# Fitting a minibinder to a flavin reductase, side chain by side chain

An isoleucine sits at the end of a strand in the target, a flavin reductase family protein from Streptomycetaceae, and the side chains of a 68-residue minibinder gather around it. The wider site mixes nonpolar surface with charged residues.

Target sequence: MNHDLRTVMRHFATGVCVVSTYTDGAEGRRHDAITVNSLTSVSLDPAIITLCFRHDSRFLADLRTAGVWGVSILDRESEGHARAFAKDPESRQASMASAAHSFGDATGVLLLEAAGWMEVAYRDELVIGDHVMVIGEVVRLGAADSTAPLIFLQGGFHTLELTRS

Starting binder: GIRERVQTRTLDFPDGQIIVIIVRTFQDEDNDDTFVIMTVIHFRPDGVSVRVIPQYLFSNDDDAELDS

That isoleucine is target I128, met by binder V23, T25, V36 and L57. The binder's first strand runs along target R123 to V127, and its tail loop reaches target F152 and F157.

All structures and effects here come from computer prediction and scoring, with no experimental confirmation. Each variant changes the template, meaning the best binder so far, and is compared with it.

## 1. M38Y + Q55S

The predicted effect of M38Y + Q55S is negative. In the template, M38 on the third strand rests against target V42 and M133, while Q55 on the fourth hydrogen-bonds to target T40. The variant cannot be placed reliably, but tyrosine may be too bulky, or serine too short to keep the bond.

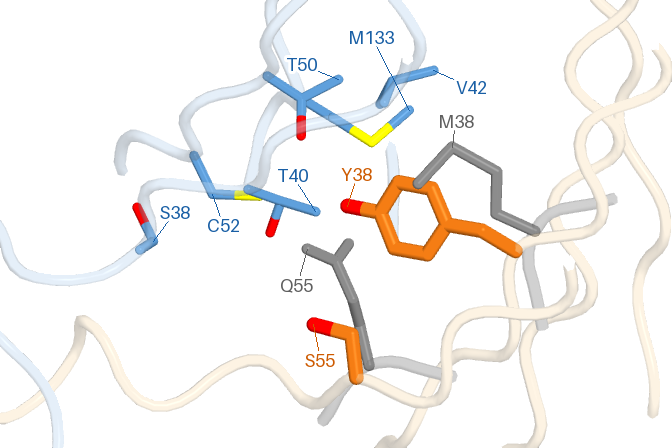
M38Y and Q55S near target T40, V42 and M133, with old side chains gray, new ones orange and target residues blue. Each close-up shows one of several predicted models, with close polar atoms joined by dashes; the description keeps to bonds found in a majority of the models.

## 2. R9Y + V23M + S59D

R9Y + V23M + S59D brings a large predicted loss. Binder R9 normally forms a salt bridge with target D124, V23 touches target L126 and I128, and the S59 backbone bonds to target R6. No dependable model emerges, so lost charge pairing and crowding are only possible explanations.

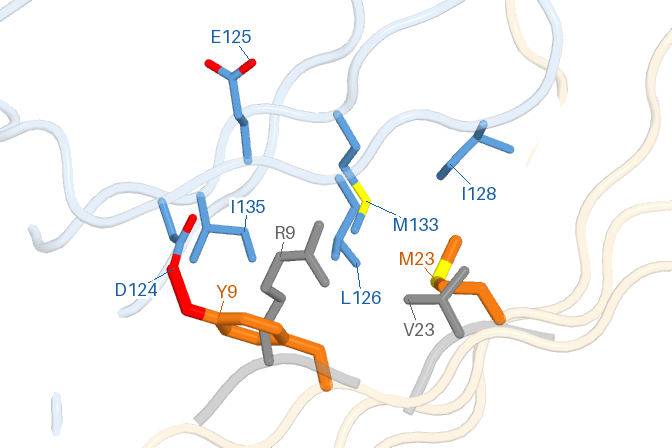
R9Y and V23M beside target D124, L126 and I128.

## 3. R51A + Y56F + D63Q

R51A + Y56F + D63Q scores about level, so the template stays. Alanine gives up hydrogen bonds to the backbone of target S41 and V42, phenylalanine still meets target M9, and Q63 only grazes the target. A new salt bridge from binder E65 to target R6 may offset the missing bonds.

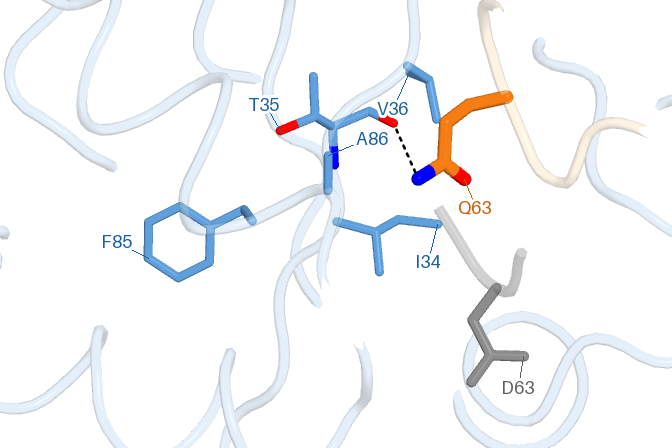
D63Q near target T35, V36 and A86, with the old binder laid onto the new pose.

## 4. I21L + E65I

Predicted affinity rises with I21L + E65I, which becomes the template. Binder position 21 contacts target I135 either way. In the tail, a glutamate that only brushes the surface becomes an isoleucine nestled against target T35, N37, F152 and F157. Covering those aromatic rings with a nonpolar side chain plausibly helps, though neither change is tested alone.

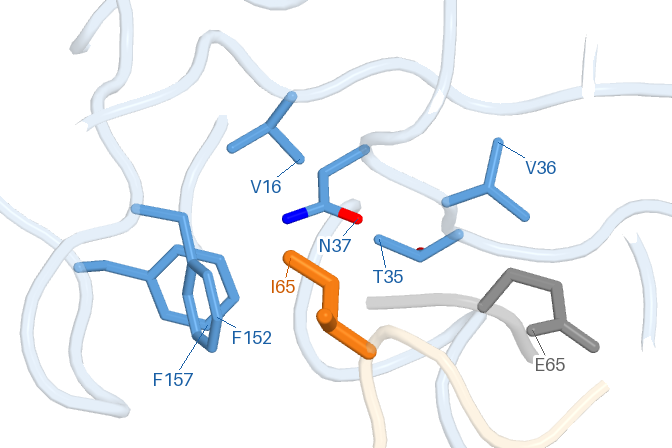
E65I among target T35, N37, F152 and F157, with the old binder overlaid on the new pose.

## 5. R24F + Y56Q + L57F

R24F + Y56Q + L57F is inferior by the score. Binder position 24 stays off the interface, and F57 keeps leucine's partners. Y56 lies against target L5, R6 and M9 and bonds to the R6 backbone, whereas glutamine meets only target M9 and F12. Losing the ring's fit against this helix may be the cost.

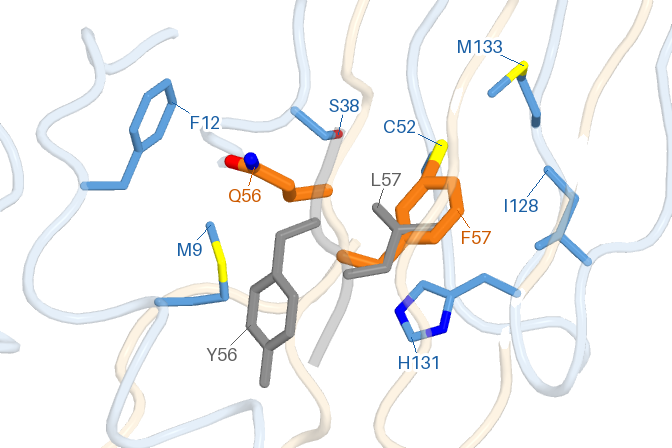
L57F and Y56Q with target M9, F12, C52 and I128.

## 6. I19Q + I53Q

Predicted affinity falls sharply with I19Q + I53Q. The template's isoleucines, on the second and fourth strands, cover target P46 and T40 respectively. The variant has no trustworthy pose, but burying polar amides without hydrogen-bond partners could explain the drop.

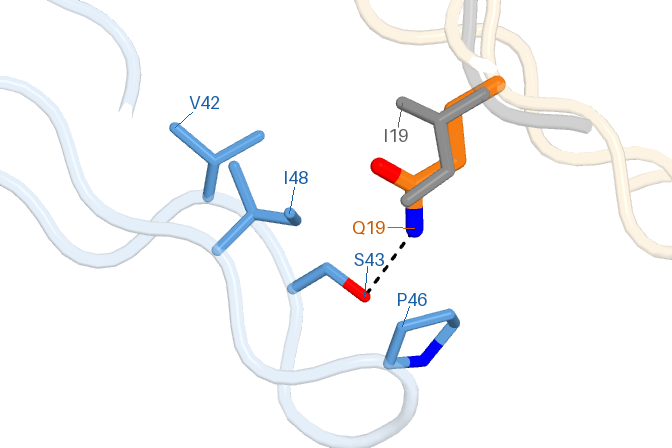
I19Q beside target V42, P46 and I48.

## 7. D32G + F58R

D32G + F58R yields a predicted gain, and both changes carry forward. Glycine removes a binder carboxylate near target D130, perhaps easing repulsion. In the tail, arginine replaces a lightly engaged phenylalanine but lands near target R6 and R10, which are also positive. The contacts do not clearly explain this gain.

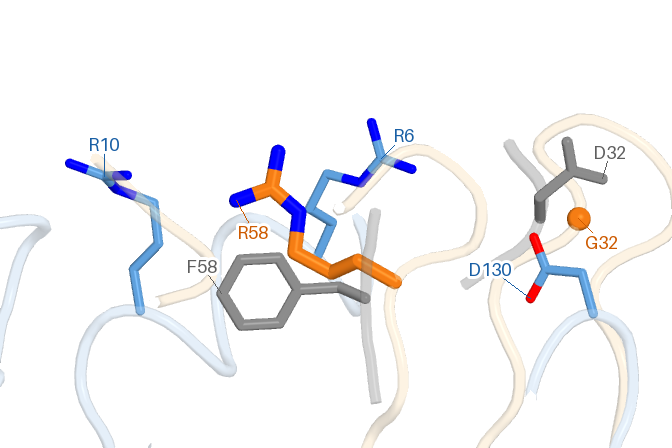
F58R and D32G with target R6, R10 and D130.

## 8. L57F + N60R

L57F + N60R is expected to hurt. F57 keeps target C52 and I128 but loses target H131, while the R60 backbone bonds to target D130. Binder T25 and T34 also come away from target I128, suggesting that the larger ring may disturb the packing there.

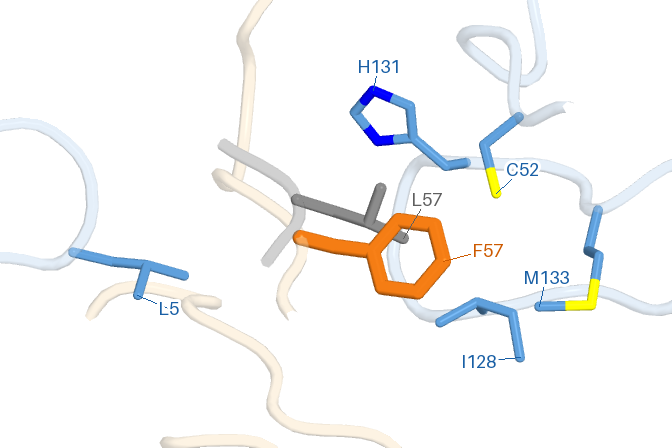
L57F among target C52, I128 and H131.

## 9. D33P + D67H

D33P + D67H gives a predicted loss. In the template, D33 forms a salt bridge with target R6, and D67 with target R10. Proline instead leans on target L5, and histidine hardly reaches the arginine. Removing acids that complement this positive helix is a likely cause.

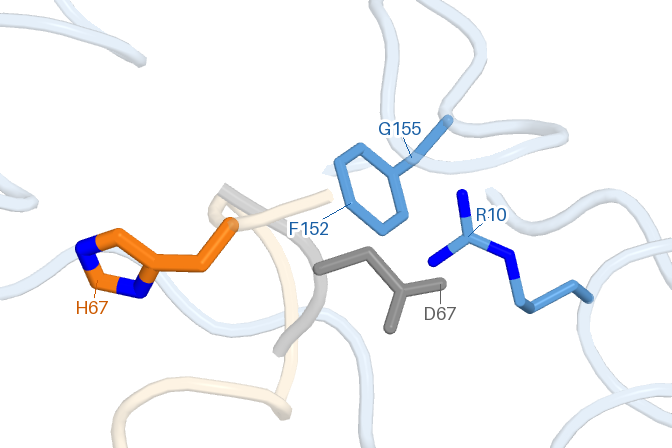
D67H near target R10, F152 and G155.

## 10. R5W + H42K

R5W + H42K leaves predicted affinity essentially unchanged and is not kept. Tryptophan settles against target I128 and G129, and lysine hydrogen-bonds to target S43 and the D45 backbone. Meanwhile, binder T34 loses target I128 and binder Y56 stops packing against target R6, so gains and losses may cancel.

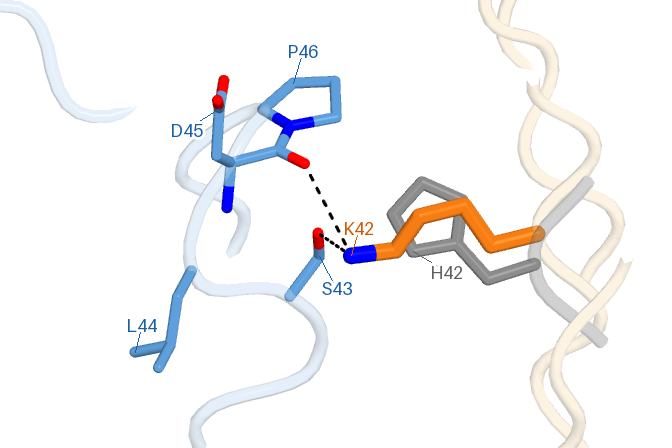
H42K beside target S43, D45 and P46.

## 11. R9L + R51K

The predicted effect of R9L + R51K is neutral, and the template stands. Leucine forfeits the salt bridge to target D124 but lies against that residue and target L126 and I135. Lysine retains a bond to the backbone of target V42. The charge at binder position 9 seems dispensable in this combination.

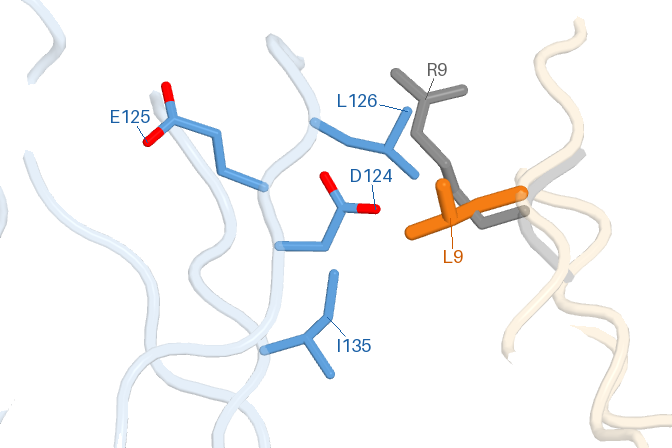
R9L with target D124, L126 and I135.

## 12. R51Q + I53T + S59Q

R51Q + I53T + S59Q is far inferior by the score. Q51 loses the bonds to target S41 and V42, the smaller T53 scarcely reaches target T40, and Q59 only skims target R6. Since variant 3 tolerates losing those bonds, suspicion leans toward I53T, without proof.

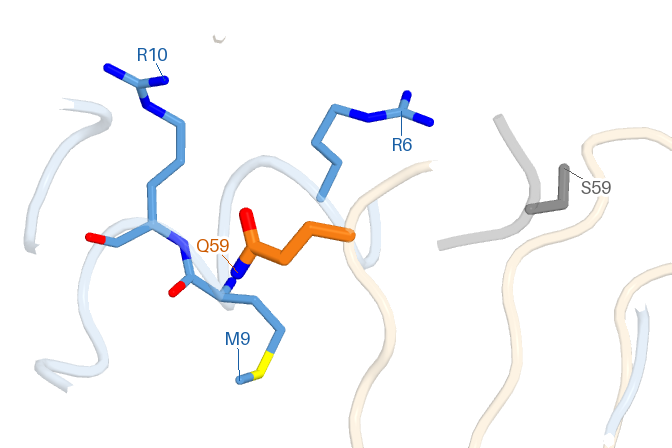
S59Q near target R6, M9 and R10, with the old binder superimposed on the new pose.

## 13. L11E + H42K

With L11E + H42K, predicted affinity falls. Binder position 11 trades nonpolar contact with target I48 for a salt bridge to target R123, which also puts it near the negative target D124. K42 bonds as it does in the neutral variant 10, making the glutamate the likelier cause.

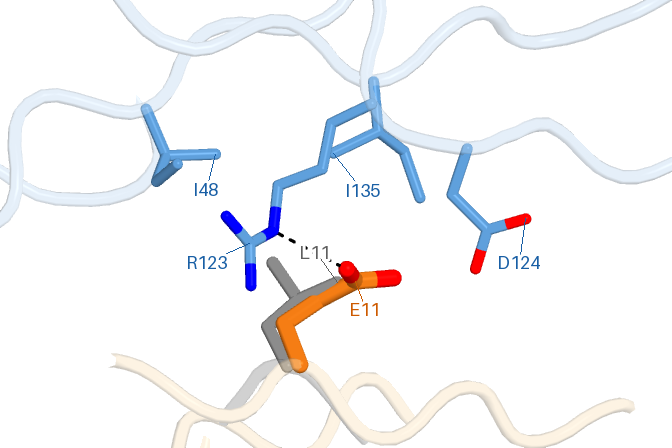
L11E among target I48, R123 and D124.

## 14. F13V + D61E

F13V + D61E has a strongly negative predicted effect. On the first strand, F13 spans target P46, I48 and R123, while valine reaches only the proline. E61 loses a backbone bond to target R54, and binder L57 slips off target I128. The missing ring probably matters, though the tail change may contribute.

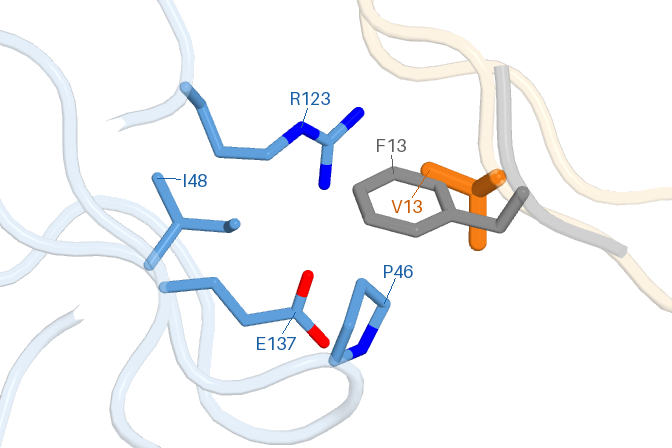
F13V beside target P46, I48 and R123.

## 15. Q55M + D61N + L66P

Q55M + D61N + L66P is superior by the score and becomes the template. Methionine exchanges hydrogen bonds to target S38 and T40 for nonpolar contact with target M133. P66 meets target A86, where the template's leucine has no stable partner, and N61 lets go of target R54. Better packing and a stiffer tail may together outweigh the lost bonds.

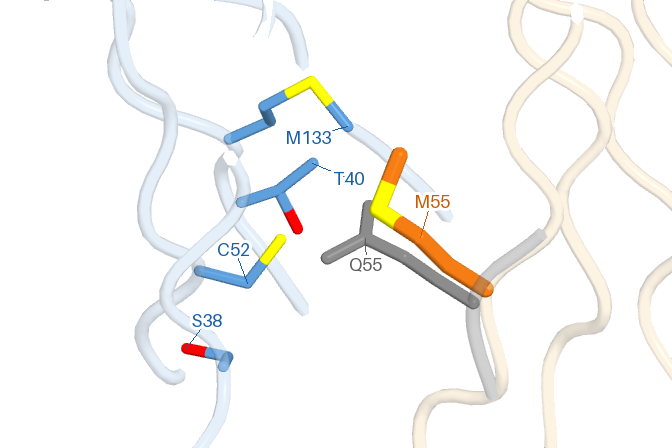
Q55M with target S38, T40 and M133.

## 16. R9K + L11F

A predicted loss follows R9K + L11F. Lysine preserves the salt bridge to target D124 but drops the bond to the backbone of target E125. Phenylalanine leaves target I48 for target R123, D124 and I135. As in variant 13, leucine may simply fit better at binder position 11.

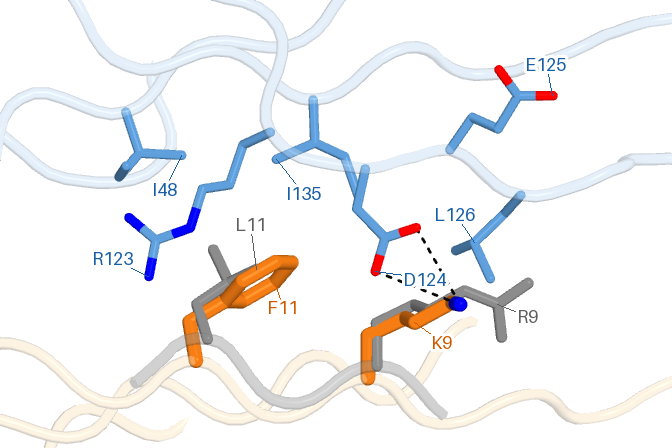
R9K and L11F near target I48, R123, D124 and E125.

## 17. Y56Q + P66L

Y56Q + P66L is expected to hurt badly. Glutamine keeps target M9 but loses target L5 and R6, and the restored leucine only grazes target A86 and F152. Binder D33 also loses its salt bridge to target R6. A looser hold on the helix and a more flexible tail could both contribute.

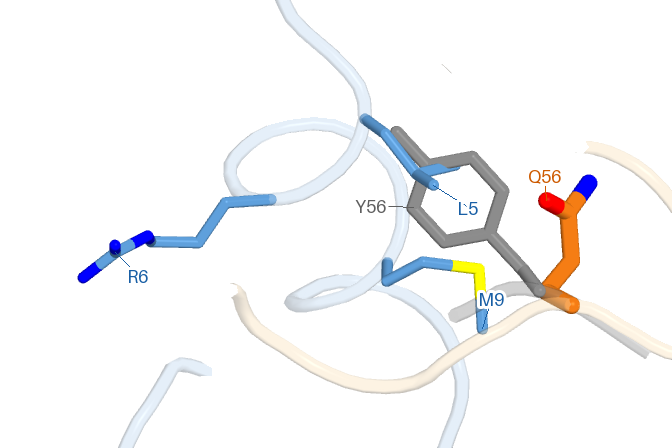
Y56Q beside target L5, R6 and M9.

## 18. D12Q + D63Y

D12Q + D63Y proves inferior by the score. Binder position 12 keeps its backbone bond to target R123. Tyrosine abandons D63's salt bridge to target R10 and spreads over the patch around target T35, F152 and F157. Binder I65 loses target T35 and F152, so the two side chains may compete for one surface.

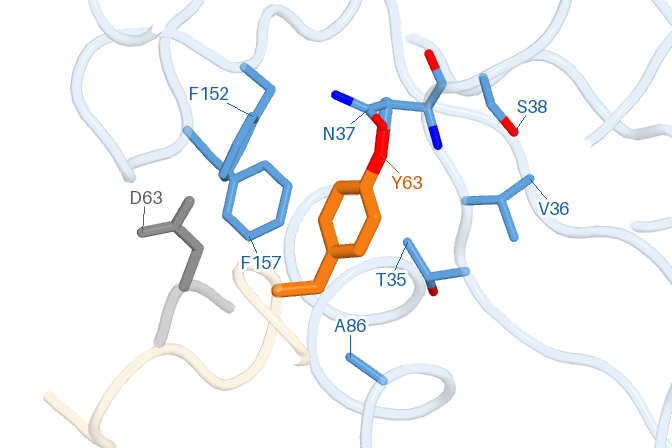
D63Y among target T35, A86, F152 and F157, with the old binder laid onto the new pose.

## The resulting binder

Variant 15 is the best overall and is far superior to the start by the score, with a confidently modelled interface. It carries I21L + D32G + Q55M + F58R + D61N + E65I + L66P.

Final binder: GIRERVQTRTLDFPDGQIIVLIVRTFQDEDNGDTFVIMTVIHFRPDGVSVRVIPMYLRSNNDDAIPDS

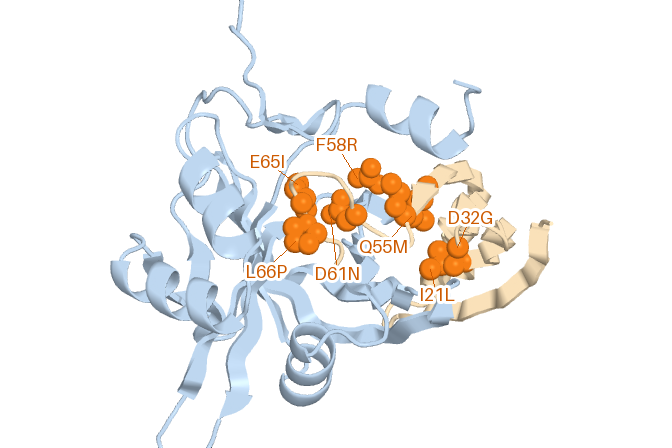
The final complex, with the target pale blue, the binder pale orange and side chains that differ from the start as orange spheres.

## What this target wants

The predictions favor a nonpolar sheet face with well-matched side-chain sizes, although grouped changes make each preference an inference. That means leucine at binder position 11 against target I48, a ring at 13 across target P46 and I48, and isoleucines at 19 and 53 over target P46 and T40. Binder M38 and M55 meet target M133, L57 sits against target I128, and an aromatic residue at 56 covers the helix around target M9.

In the tail, the favored binder has I65 on target F152 and F157, and P66 beside target A86. Acids at binder positions 33 and 63 complement target R6 and R10.

The predictions disfavor variants that put polar residues at binder positions 11, 19 or 53, remove the ring at 13 or 56, add a ring at 11, 38 or 57, or strip the acids facing the target's arginines. Extra contacts are not expected to help reliably when they displace existing ones.